The target was a DUF721 domain-containing protein from Candidatus Peregrinibacteria, possibly a single domain of it, and the binder was an antibody Fv.

Target sequence: MDSIRSLLPKVLRKRGLHAHAEASLVVHRSTLWIREQLPALAADIHVEKLQDATLIIRCKNSVAAQECQMLASKLKTYLEQECGITVKEVCIMRA

Starting Fv: VH: QVQLVESGPGLVQPSQSLSITCTVSGFSLSSSALHWVRQSPGKGLEWLGVIYIFGTTYYNAAFISRLSITKDNSKSQVFFKMNSLQPNDTAVYYCDRTERLDNYIAYWGQGTLVTVSA VL: DVLMTQSPLSLPVSLGDQASISCRSSQTLLNDFGYNRLEWYLQKPGQSPKLLIYKASNRAYGVPDRFSGSGSGTDFTLKISRVEAEDLGVYYCFQSYNKSRTFGGGTKLEIK

Modelled complex:
């Protein structure tokens, strides 16, 4: 692993450490909840990142994307009620 | 080692504004919501409002017209402002933190007494 | 707002007794995710409140196992199997079902 990415993270992590930690925790909690709700589709669903208060979820196929879209509103409610997190939007994308 | 310390004026005149600063240590405001609660002999414990991890606020409907909660994560501080105080706003004011990414109050500040003169 | 009613208001006990405190809400606290959004707090004289039980039945870290919470929906109970002197104070229930929050009126546990 000899790339500029390995040298750069030390400097950038210090400046943005709190922002990355927050986003990573939101992604983690969302991932766990989705796996609990859709265990049969878990391998096809990837909670990718939180950017500008938008949670990005990438799905490998149309069935997974449709199921995630149906759960998007409930996921937002879960994050707010149980985790104290308000996301502006959940964006479901197909690979 | 979680500490929550309220710093307020002690005495406030009627119709004036109250400002309280909550200074936190031992945790990150980036991973926990922070609530404000007050306690008075006549009304017991009253929930006033919350600021969530990303800055969204909710207020008790009875206070929404005169209450503002803000924060500065880099200073580890949460700011409480309430306008138009009256004598029945005399209470001990607490800042309280939730568990990490779980929305229940787990840690209470020491409280600061605010007296509004009659 | 959700009304939270505690009973009794005062509970005199002898050390070693079992104690039971009731909390009732005006609407269900069981949310769509399967959690009862109810906490119990103890405020000892001269101190800030301290968390005992979260989500109706989970003991907070460091809380002795003589404390237990039970109930679901609208009716909740805190039990102390053997009261010790350090358990004396005022017990509050608290609901966090949605965007609002409400405390119960408190139950004072005191020596007979």
């Amino acid at each position: 692993m000899d790339s500029i990415r390995s040298l750069l993270p030390k400097v950038l992590r210090k400046r943005g450490l709190h922002a990355h930690a927050e986003a990573s925790l939101v992604v983690h909690r969302s991932t766990l909840w989705i796996r609990e709700q859709l265990p049969a589709l878990a391998a096809d669903i990837h909670v990718e990142k939180l950017q500008d208060a938008t949670l990005i979820i990438r799905c490998k196929n149309s069935v997974a994307a449709q199921e995630c879209q149906m759960l998007a509103s409930k996921l937002k409610t879960y994050l707010e009620q149980e985790c104290g997190i308000t996301v502006k939007e959940v964006c479901i994308m197909r690979a | 080692q979680v500490q929550l310390v309220e710093s307020g004026p002690g005495l406030v005149q009627p119709s004036q504004s109250l400002s309280i600063t909550c200074t936190v240590s031992g945790f990150s405001l980036s991973s926990s919501a922070l609530h404000w609660v007050r306690q008075s002999p006549g009304k017991g414990l009253e929930w006033l409002g919350v600021i969530y991890i990303f800055g969204t606020t909710y207020y008790n409907a009875a206070f929404i017209s005169r209450l503002s909660i803000t924060k500065d994560n880099s200073k580890s501080q949460v700011f409480f402002k309430m306008n138009s105080l009256q004598p029945n706003d005399t209470a001990v004011y607490y800042c309280d933190r939730t568990e990490r990414l779980d929305n229940y109050i787990a840690y209470w500040g020491q409280g600061t007494l605010v007296t509004v003169s009659a | 707002d959700v009304l939270m009613t505690q009973s009794p208001l005062s509970l005199p006990v002898s050390l070693g007794d079992q104690a039971s405190i009731s909390c009732r809400s005006s609407q269900t606290l069981l949310n769509d995710f399967g959690y009862n959004r109810l906490e119990w707090y103890l405020q000892k004289p001269g101190q800030s409140p301290k968390l005992l039980i979260y989500k109706a039945s989970n003991r907070a870290y460091g809380v002795p196992d003589r404390f237990s919470g039970s109930g679901s929906g609208t009716d909740f109970t805190l039990k102390i199997s053997r009261v010790e002197a350090e358990d004396l104070g005022v017990y509050y229930c608290f609901q966090s079902y949605n965007k609002s929050r409400t405390f119960g009126g408190g139950t004072k546990l005191e020596i007979k």

Residues were numbered sequentially along each chain. The site comprised a helical face of the target bearing Glu22, Leu25 and Arg29, a second helix ending in Glu80, Gln81 and Glu82, and the loop from Gly84 to Thr86. All structures and outcomes were model predictions, and none was tested by experiment. Each design was made from and compared with the incumbent, the best design up to that point.

Heavy-chain Phe54→Lys + light-chain Asn31→Arg + Phe33→Thr + Arg37→Glu gave a far poorer predicted binder, with no reliable pose. Phe54 had packed against target Val26, Leu50 and Ile85, and Phe33 against target Trp33 and Tyr78. Losing both rings probably hurt, as did putting an acid where Arg37 had paired with target Glu82.

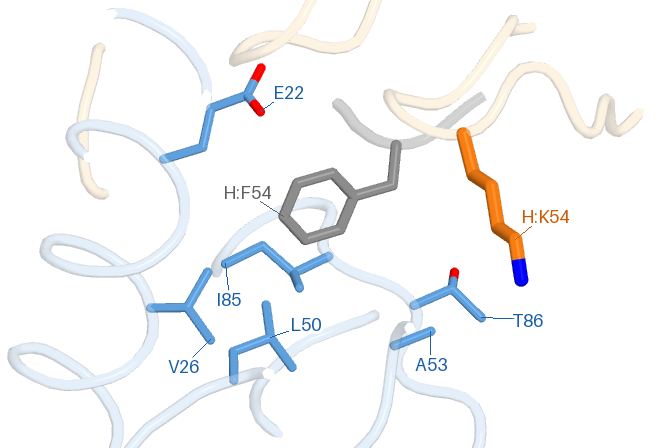
Heavy-chain Phe54→Lys laid onto the earlier pose near target Val26, Leu50 and Ile85, with the old side chain gray, the new one orange and target residues blue. These views use one predicted model apiece and draw its polar contacts as dashes; the text follows the consensus of the predictions, so the two can differ.

Heavy-chain Ser30→Thr + Leu101→Arg performed about as well as the incumbent in silico and was not retained. Thr30 lost serine's hydrogen bond to target Glu22, and Arg101 gave up packing on target Leu25 and Ile85. New contacts elsewhere, including a hydrogen bond from light-chain Asn31 to target Gln81, may have compensated.

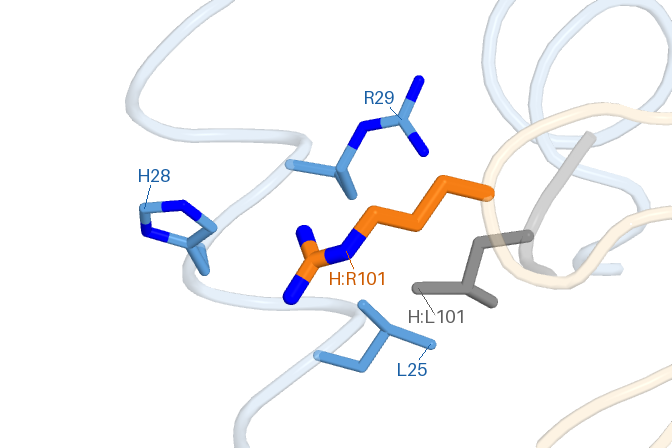
Heavy-chain Leu101→Arg near target Leu25 and Arg29, with the old binder laid onto the new pose.

Heavy-chain Arg100→Met + light-chain Tyr35→Asn outperformed the starting design in silico and became the incumbent. The pose shifted, and Met100 packed on target Glu22, whereas arginine had lain against Leu25. Asn35 kept tyrosine's packing on target Glu82 and added a hydrogen bond, a plausible benefit of offering an amide to a carboxylate.

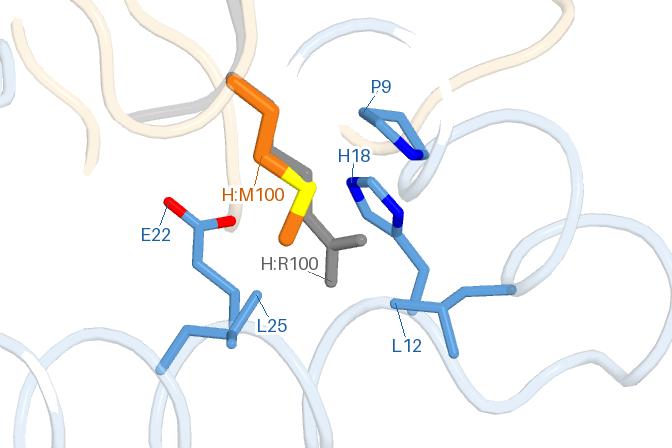
Heavy-chain Arg100→Met near target Glu22 and Leu25, with the old binder laid onto the new pose.

Heavy-chain Ser31→Met + Arg97→Trp + Asp102→Glu was a better predicted binder and was carried forward. Met31 still packed on target Glu22, now with a backbone hydrogen bond. Trp97 reached target Arg13, where arginine had made no stable contact, and Glu102 formed a main-chain hydrogen bond with target Cys83. Any of these could have supplied the gain.

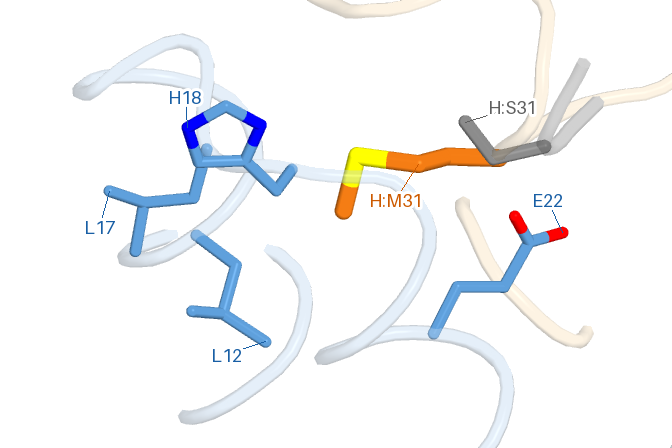
Heavy-chain Ser31→Met beside target Leu12, Leu17 and Glu22.

Heavy-chain Met31→Gln + Tyr58→Gln + Glu99→Arg underperformed by a wide margin in silico. In a shifted pose, Gln31 lost the contacts with target Glu22, and Gln58 replaced neither tyrosine's hydrogen bond nor its packing with target Glu80. Arg99 made no lasting contact and may have been repelled by target Lys10 and Arg13, which glutamate had grazed.

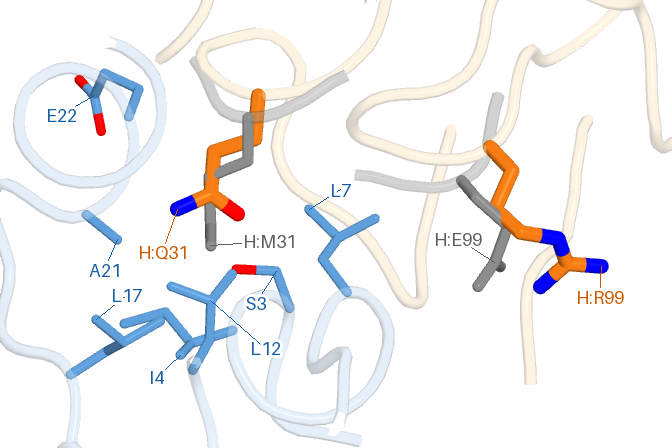
Heavy-chain Met31→Gln + Glu99→Arg with target Leu12, Ala21 and Glu22.

Heavy-chain Trp97→Tyr + light-chain Asn31→Gly + Lys55→Phe + Tyr61→Trp was a much poorer predicted binder. Phe55 and Trp61 gained packing on target Arg5 and Lys10, respectively. However, Tyr97 lost touch with target Arg13, and glycine removed the amide that had hydrogen-bonded to target Gln81 and Glu82. The new peripheral contacts apparently could not offset these losses.

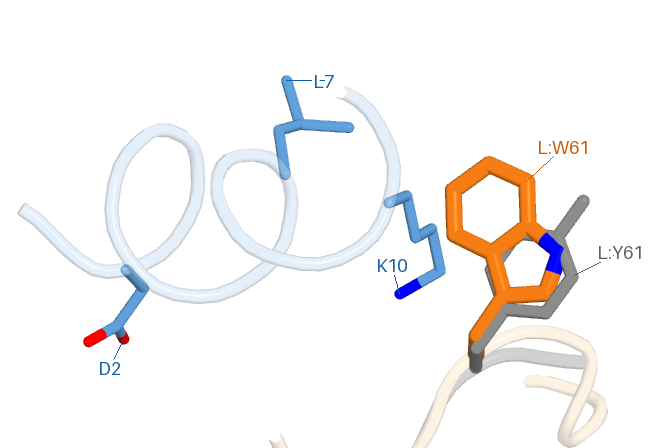
Light-chain Tyr61→Trp near target Asp2, Leu7 and Lys10.

Heavy-chain Ser30→Asp + Tyr52→Asp underperformed the incumbent in silico. Asp30 brought a negative charge close to target Glu22, which serine had only brushed. Asp52 exchanged aromatic packing on target Gly84 and Thr86 for hydrogen bonds to Thr86, and heavy-chain Glu102 lost its bond to target Cys83. Charge repulsion and reduced packing were both plausible causes.

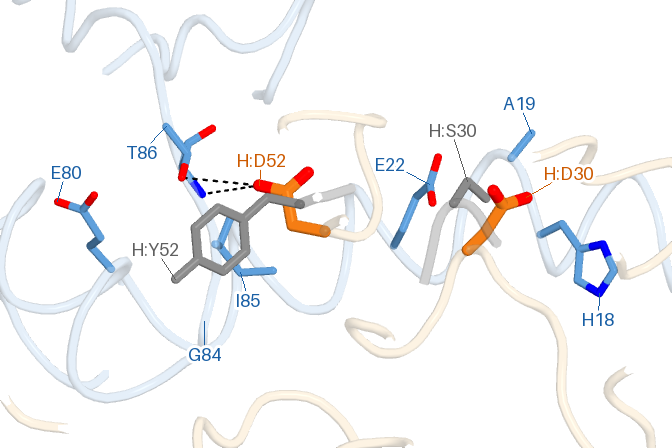
Heavy-chain Tyr52→Asp + Ser30→Asp with target Glu22, Gly84 and Thr86.

A poorer predicted binder resulted from heavy-chain Tyr52→Trp + Thr56→Ser. Tryptophan still covered target Gly84 and Thr86, but serine, lacking threonine's methyl group, hardly reached Thr86. The pose shifted, perhaps to accommodate the larger ring, and heavy-chain Met100 and Leu101 lost nonpolar contacts with target Pro9, Leu12 and Leu25.

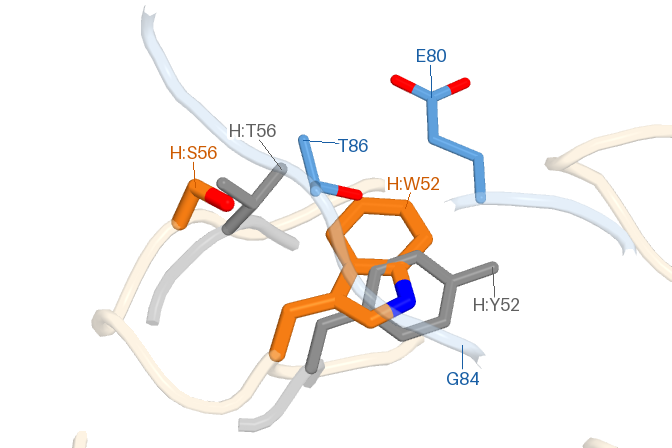
Heavy-chain Tyr52→Trp + Thr56→Ser beside target Glu80, Gly84 and Thr86.

Heavy-chain Met31→Ser + Leu101→Phe + Glu102→Tyr + light-chain Asn35→Tyr strongly underperformed in silico. Phe101 and Tyr102 made new contacts around target Arg5, but no longer engaged target Ile85 and Cys83. The two reversions removed packing on target Glu22 and a hydrogen bond to target Glu82. Extra surface near the target's N-terminus again seemed a poor substitute for the central contacts.

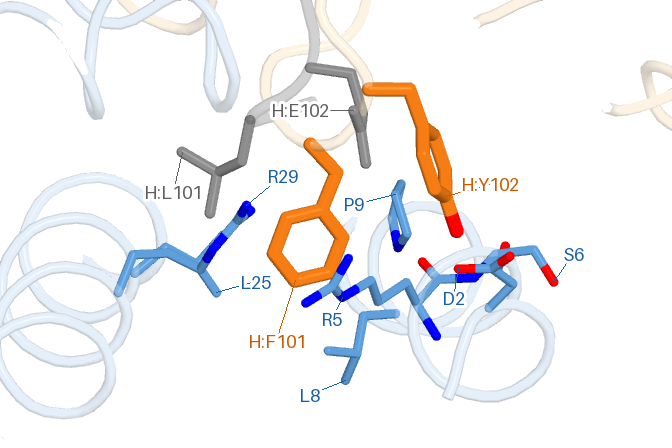
Heavy-chain Leu101→Phe + Glu102→Tyr among target Arg5, Ser6, Leu25 and Arg29.

Heavy-chain Phe27→Gly + Ser32→Pro was roughly level with the incumbent in silico and was set aside. Both positions lost contact with target Arg13, while Pro32 gained packing on target Ile85. Either the Arg13 contacts mattered little or the new packing balanced them.

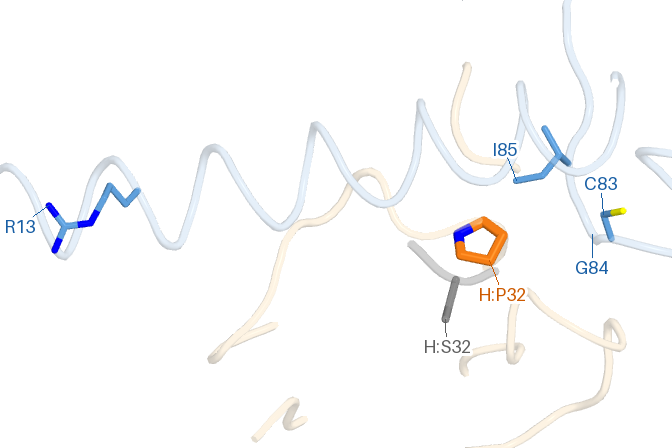
Heavy-chain Ser32→Pro with target Arg13, Gly84 and Ile85.

Heavy-chain Tyr58→Thr + light-chain Asn31→Tyr + Phe33→Tyr + Tyr97→His made a far poorer predicted binder that could not be placed with confidence. Threonine was probably too short to reproduce the bond from Tyr58 to target Glu80. The new tyrosines may have crowded the surface around target Trp33, Gln81 and Glu82, though without a pose this remained conjecture.

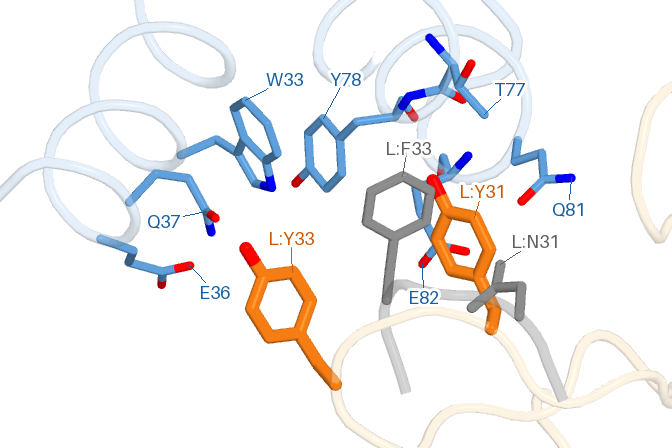
Light-chain Phe33→Tyr + Asn31→Tyr laid onto the earlier pose near target Trp33, Tyr78, Gln81 and Glu82.

Heavy-chain Leu101→Phe + light-chain Phe33→Met underperformed in silico. Phe101 kept leucine's contacts and added target Glu22 and Val26. Met33, however, lost target Trp33, Lys74 and Thr77, suggesting that a flexible chain filled this aromatic patch less well than a flat ring. Heavy-chain Tyr52 and Phe54 also lost some packing.

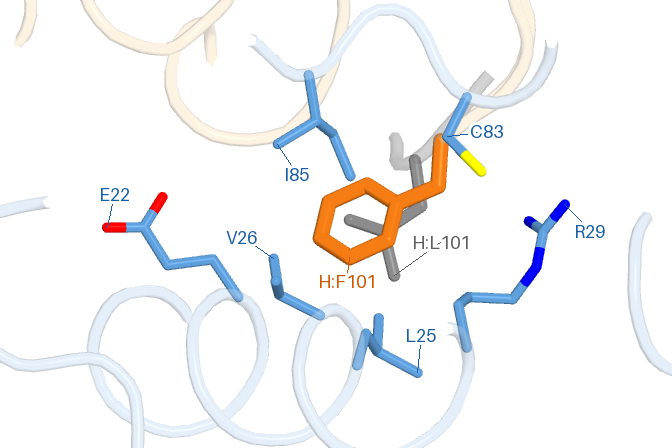
Heavy-chain Leu101→Phe against target Leu25, Val26 and Ile85.

Heavy-chain Ser30→Met + light-chain Asn31→Asp was a much poorer predicted binder and yielded no dependable pose. Ser30 had been marginal to the interface, whereas Asn31 had hydrogen-bonded to target Gln81 and Glu82. Aspartate removes the amide donor and would face a like charge, making it the likelier cause, although it was not examined alone.

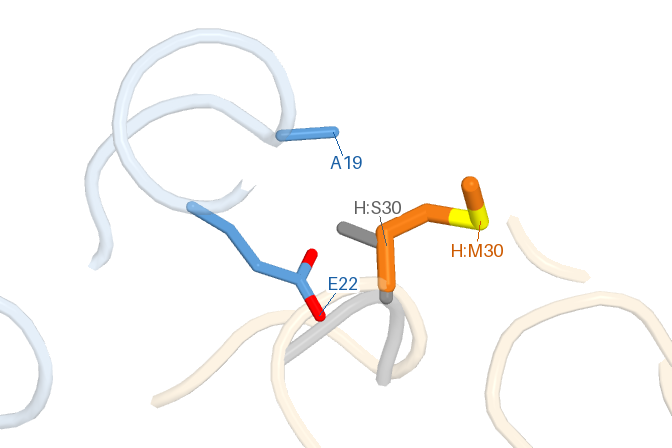
Heavy-chain Ser30→Met laid onto the earlier pose near target Ala19 and Glu22.

Light-chain Arg37→Tyr + Tyr97→Leu outperformed the incumbent in silico and replaced it. Tyr37 kept the hydrogen bond to the backbone of target Gln81 and traded a salt bridge with target Glu82 for a hydrogen bond and packing. Leu97 packed on Gln81, which tyrosine had scarcely reached. A neutral donor with a closer fit thus appeared sufficient at this acidic site.

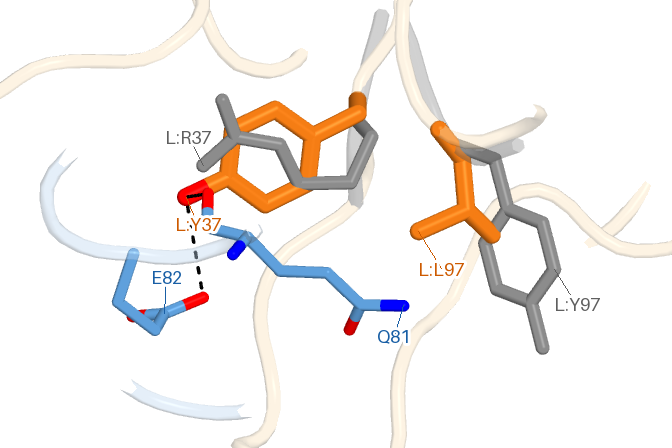
Light-chain Arg37→Tyr + Tyr97→Leu beside target Gln81 and Glu82.

Heavy-chain Ser28→Asp + Ser30→Pro + Tyr52→Gln + Asn103→Gly underperformed severely in silico, and its pose was unresolved. The serines had made little contact, but Tyr52 and Asn103 had both packed on target Gly84, and Asn103 had bonded to the backbone of target Glu80. Stripping this cover probably contributed, and proline and glycine may also have altered the binder's loops.

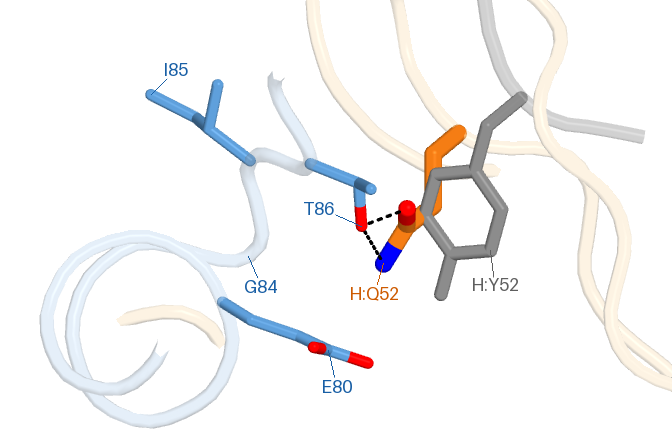
Heavy-chain Tyr52→Gln near target Gly84, Ile85 and Thr86.

Heavy-chain Leu34→Ile + Asn103→Ala was a poorer predicted binder. Position 34 made no stable target contact with either side chain. Ala103 lost the hydrogen bond to the backbone of target Glu80 and the packing on Gly84, which offered the more direct explanation.

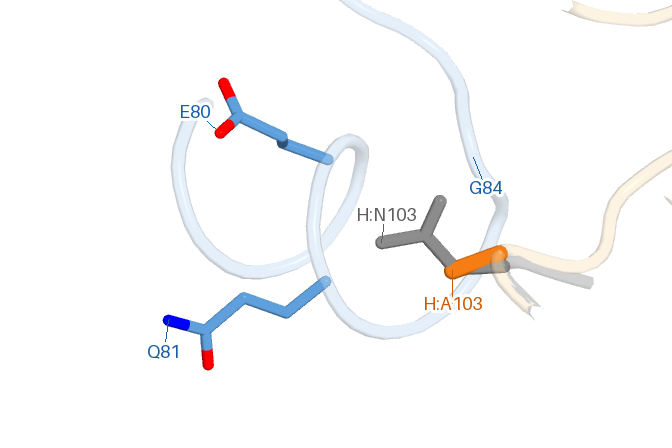
Heavy-chain Asn103→Ala near target Glu80, Gln81 and Gly84.

Heavy-chain Ser28→Asn + Leu34→Ile + Ile53→Met + light-chain Tyr61→Arg outperformed the incumbent in silico and was adopted. Asn28 packed on target His18 and hydrogen-bonded to Glu22, where serine had made only glancing contact nearby. Met53 preserved packing on target Ile85, while Ile34 and Arg61 stayed clear of the target. The gain came despite lost contacts with target Leu12 and Arg13, and Asn28 was its most visible candidate source.

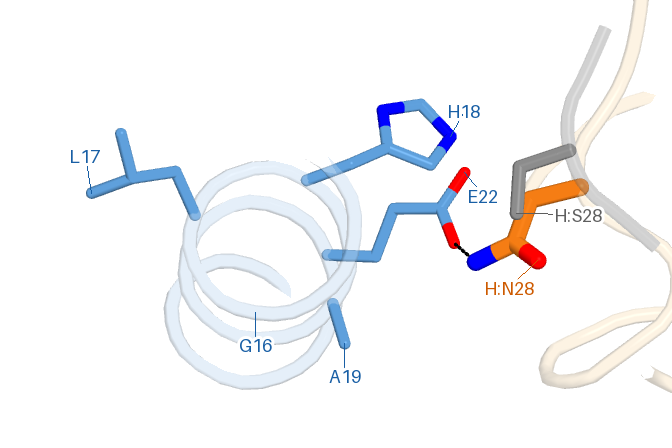
Heavy-chain Ser28→Asn beside target His18 and Glu22.

Heavy-chain Asn28→Leu + Met53→Asn + Met100→Lys + Leu101→Lys gave a far poorer predicted binder. Asn53 added hydrogen bonds to target Thr86, and Lys100 formed a salt bridge with target Glu22. However, Leu28 lost its hydrogen bond to Glu22, Lys101 left target Leu25 and Ile85, and the main-chain bond to target Cys83 disappeared. Since arginine had earlier been tolerated at position 101, its new charge alone was an unlikely explanation.

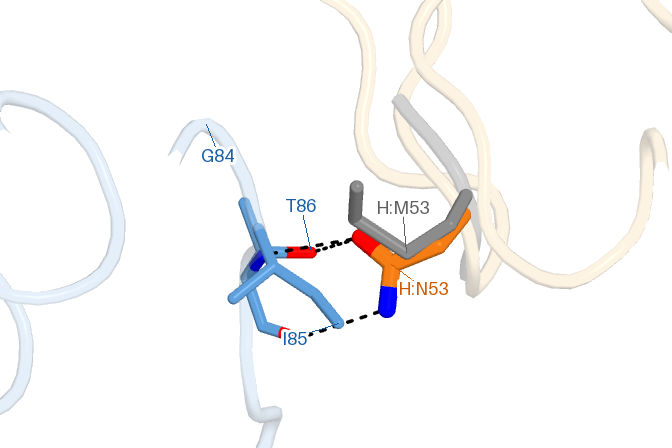
Heavy-chain Met53→Asn near target Gly84, Ile85 and Thr86.

The best design overall was therefore the one that introduced heavy-chain Asn28, a far better predicted binder than the start, with a confidently modelled interface. It carried heavy-chain Ser28→Asn + Ser31→Met + Leu34→Ile + Ile53→Met + Arg97→Trp + Arg100→Met + Asp102→Glu and light-chain Tyr35→Asn + Arg37→Tyr + Tyr61→Arg + Tyr97→Leu.

Final Fv: VH: QVQLVESGPGLVQPSQSLSITCTVSGFNLSMSAIHWVRQSPGKGLEWLGVIYMFGTTYYNAAFISRLSITKDNSKSQVFFKMNSLQPNDTAVYYCDWTEMLENYIAYWGQGTLVTVSA VL: DVLMTQSPLSLPVSLGDQASISCRSSQTLLNDFGNNYLEWYLQKPGQSPKLLIYKASNRARGVPDRFSGSGSGTDFTLKISRVEAEDLGVYYCFQSLNKSRTFGGGTKLEIK

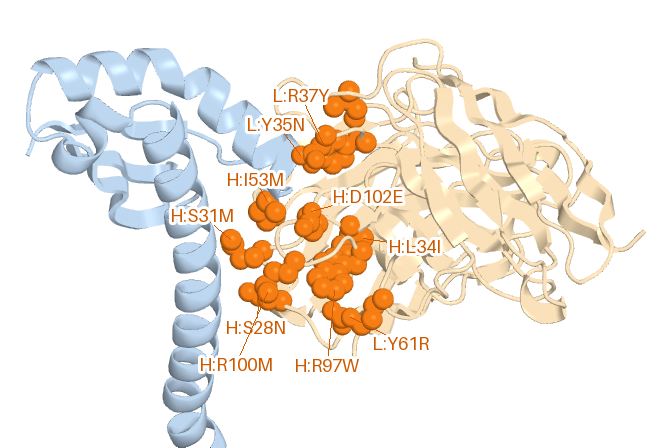
The final complex, with the target pale blue, the binder pale orange and side chains differing from the start as orange spheres.

Because mutations were always combined, preferences at single positions remained inferences. The predictions favored neutral hydrogen-bond donors around the target's glutamates: light-chain Asn31, Asn35 and Tyr37 at Glu82, heavy-chain Tyr58 at Glu80, and heavy-chain Asn28 at Glu22, supported by packing from heavy-chain Met31 and Met100. They favored aromatic rings at light-chain Phe33, against target Trp33 and Tyr78, at heavy-chain Phe54, against target Leu50, and at heavy-chain Tyr52, over target Gly84 and Thr86. Aliphatic side chains at heavy-chain 53 and 101 suited target Ile85, while heavy-chain Glu102 and Asn103 bonded to the target backbone at Cys83 and Glu80.

The predictions disfavored new acids beside target Glu22 or Glu82, and trading central contacts for packing near the target's N-terminus. Every design that replaced light-chain Asn31 or Phe33, or heavy-chain Tyr52, Phe54, Tyr58 or Asn103, was a poorer predicted binder, making these the first residues to preserve.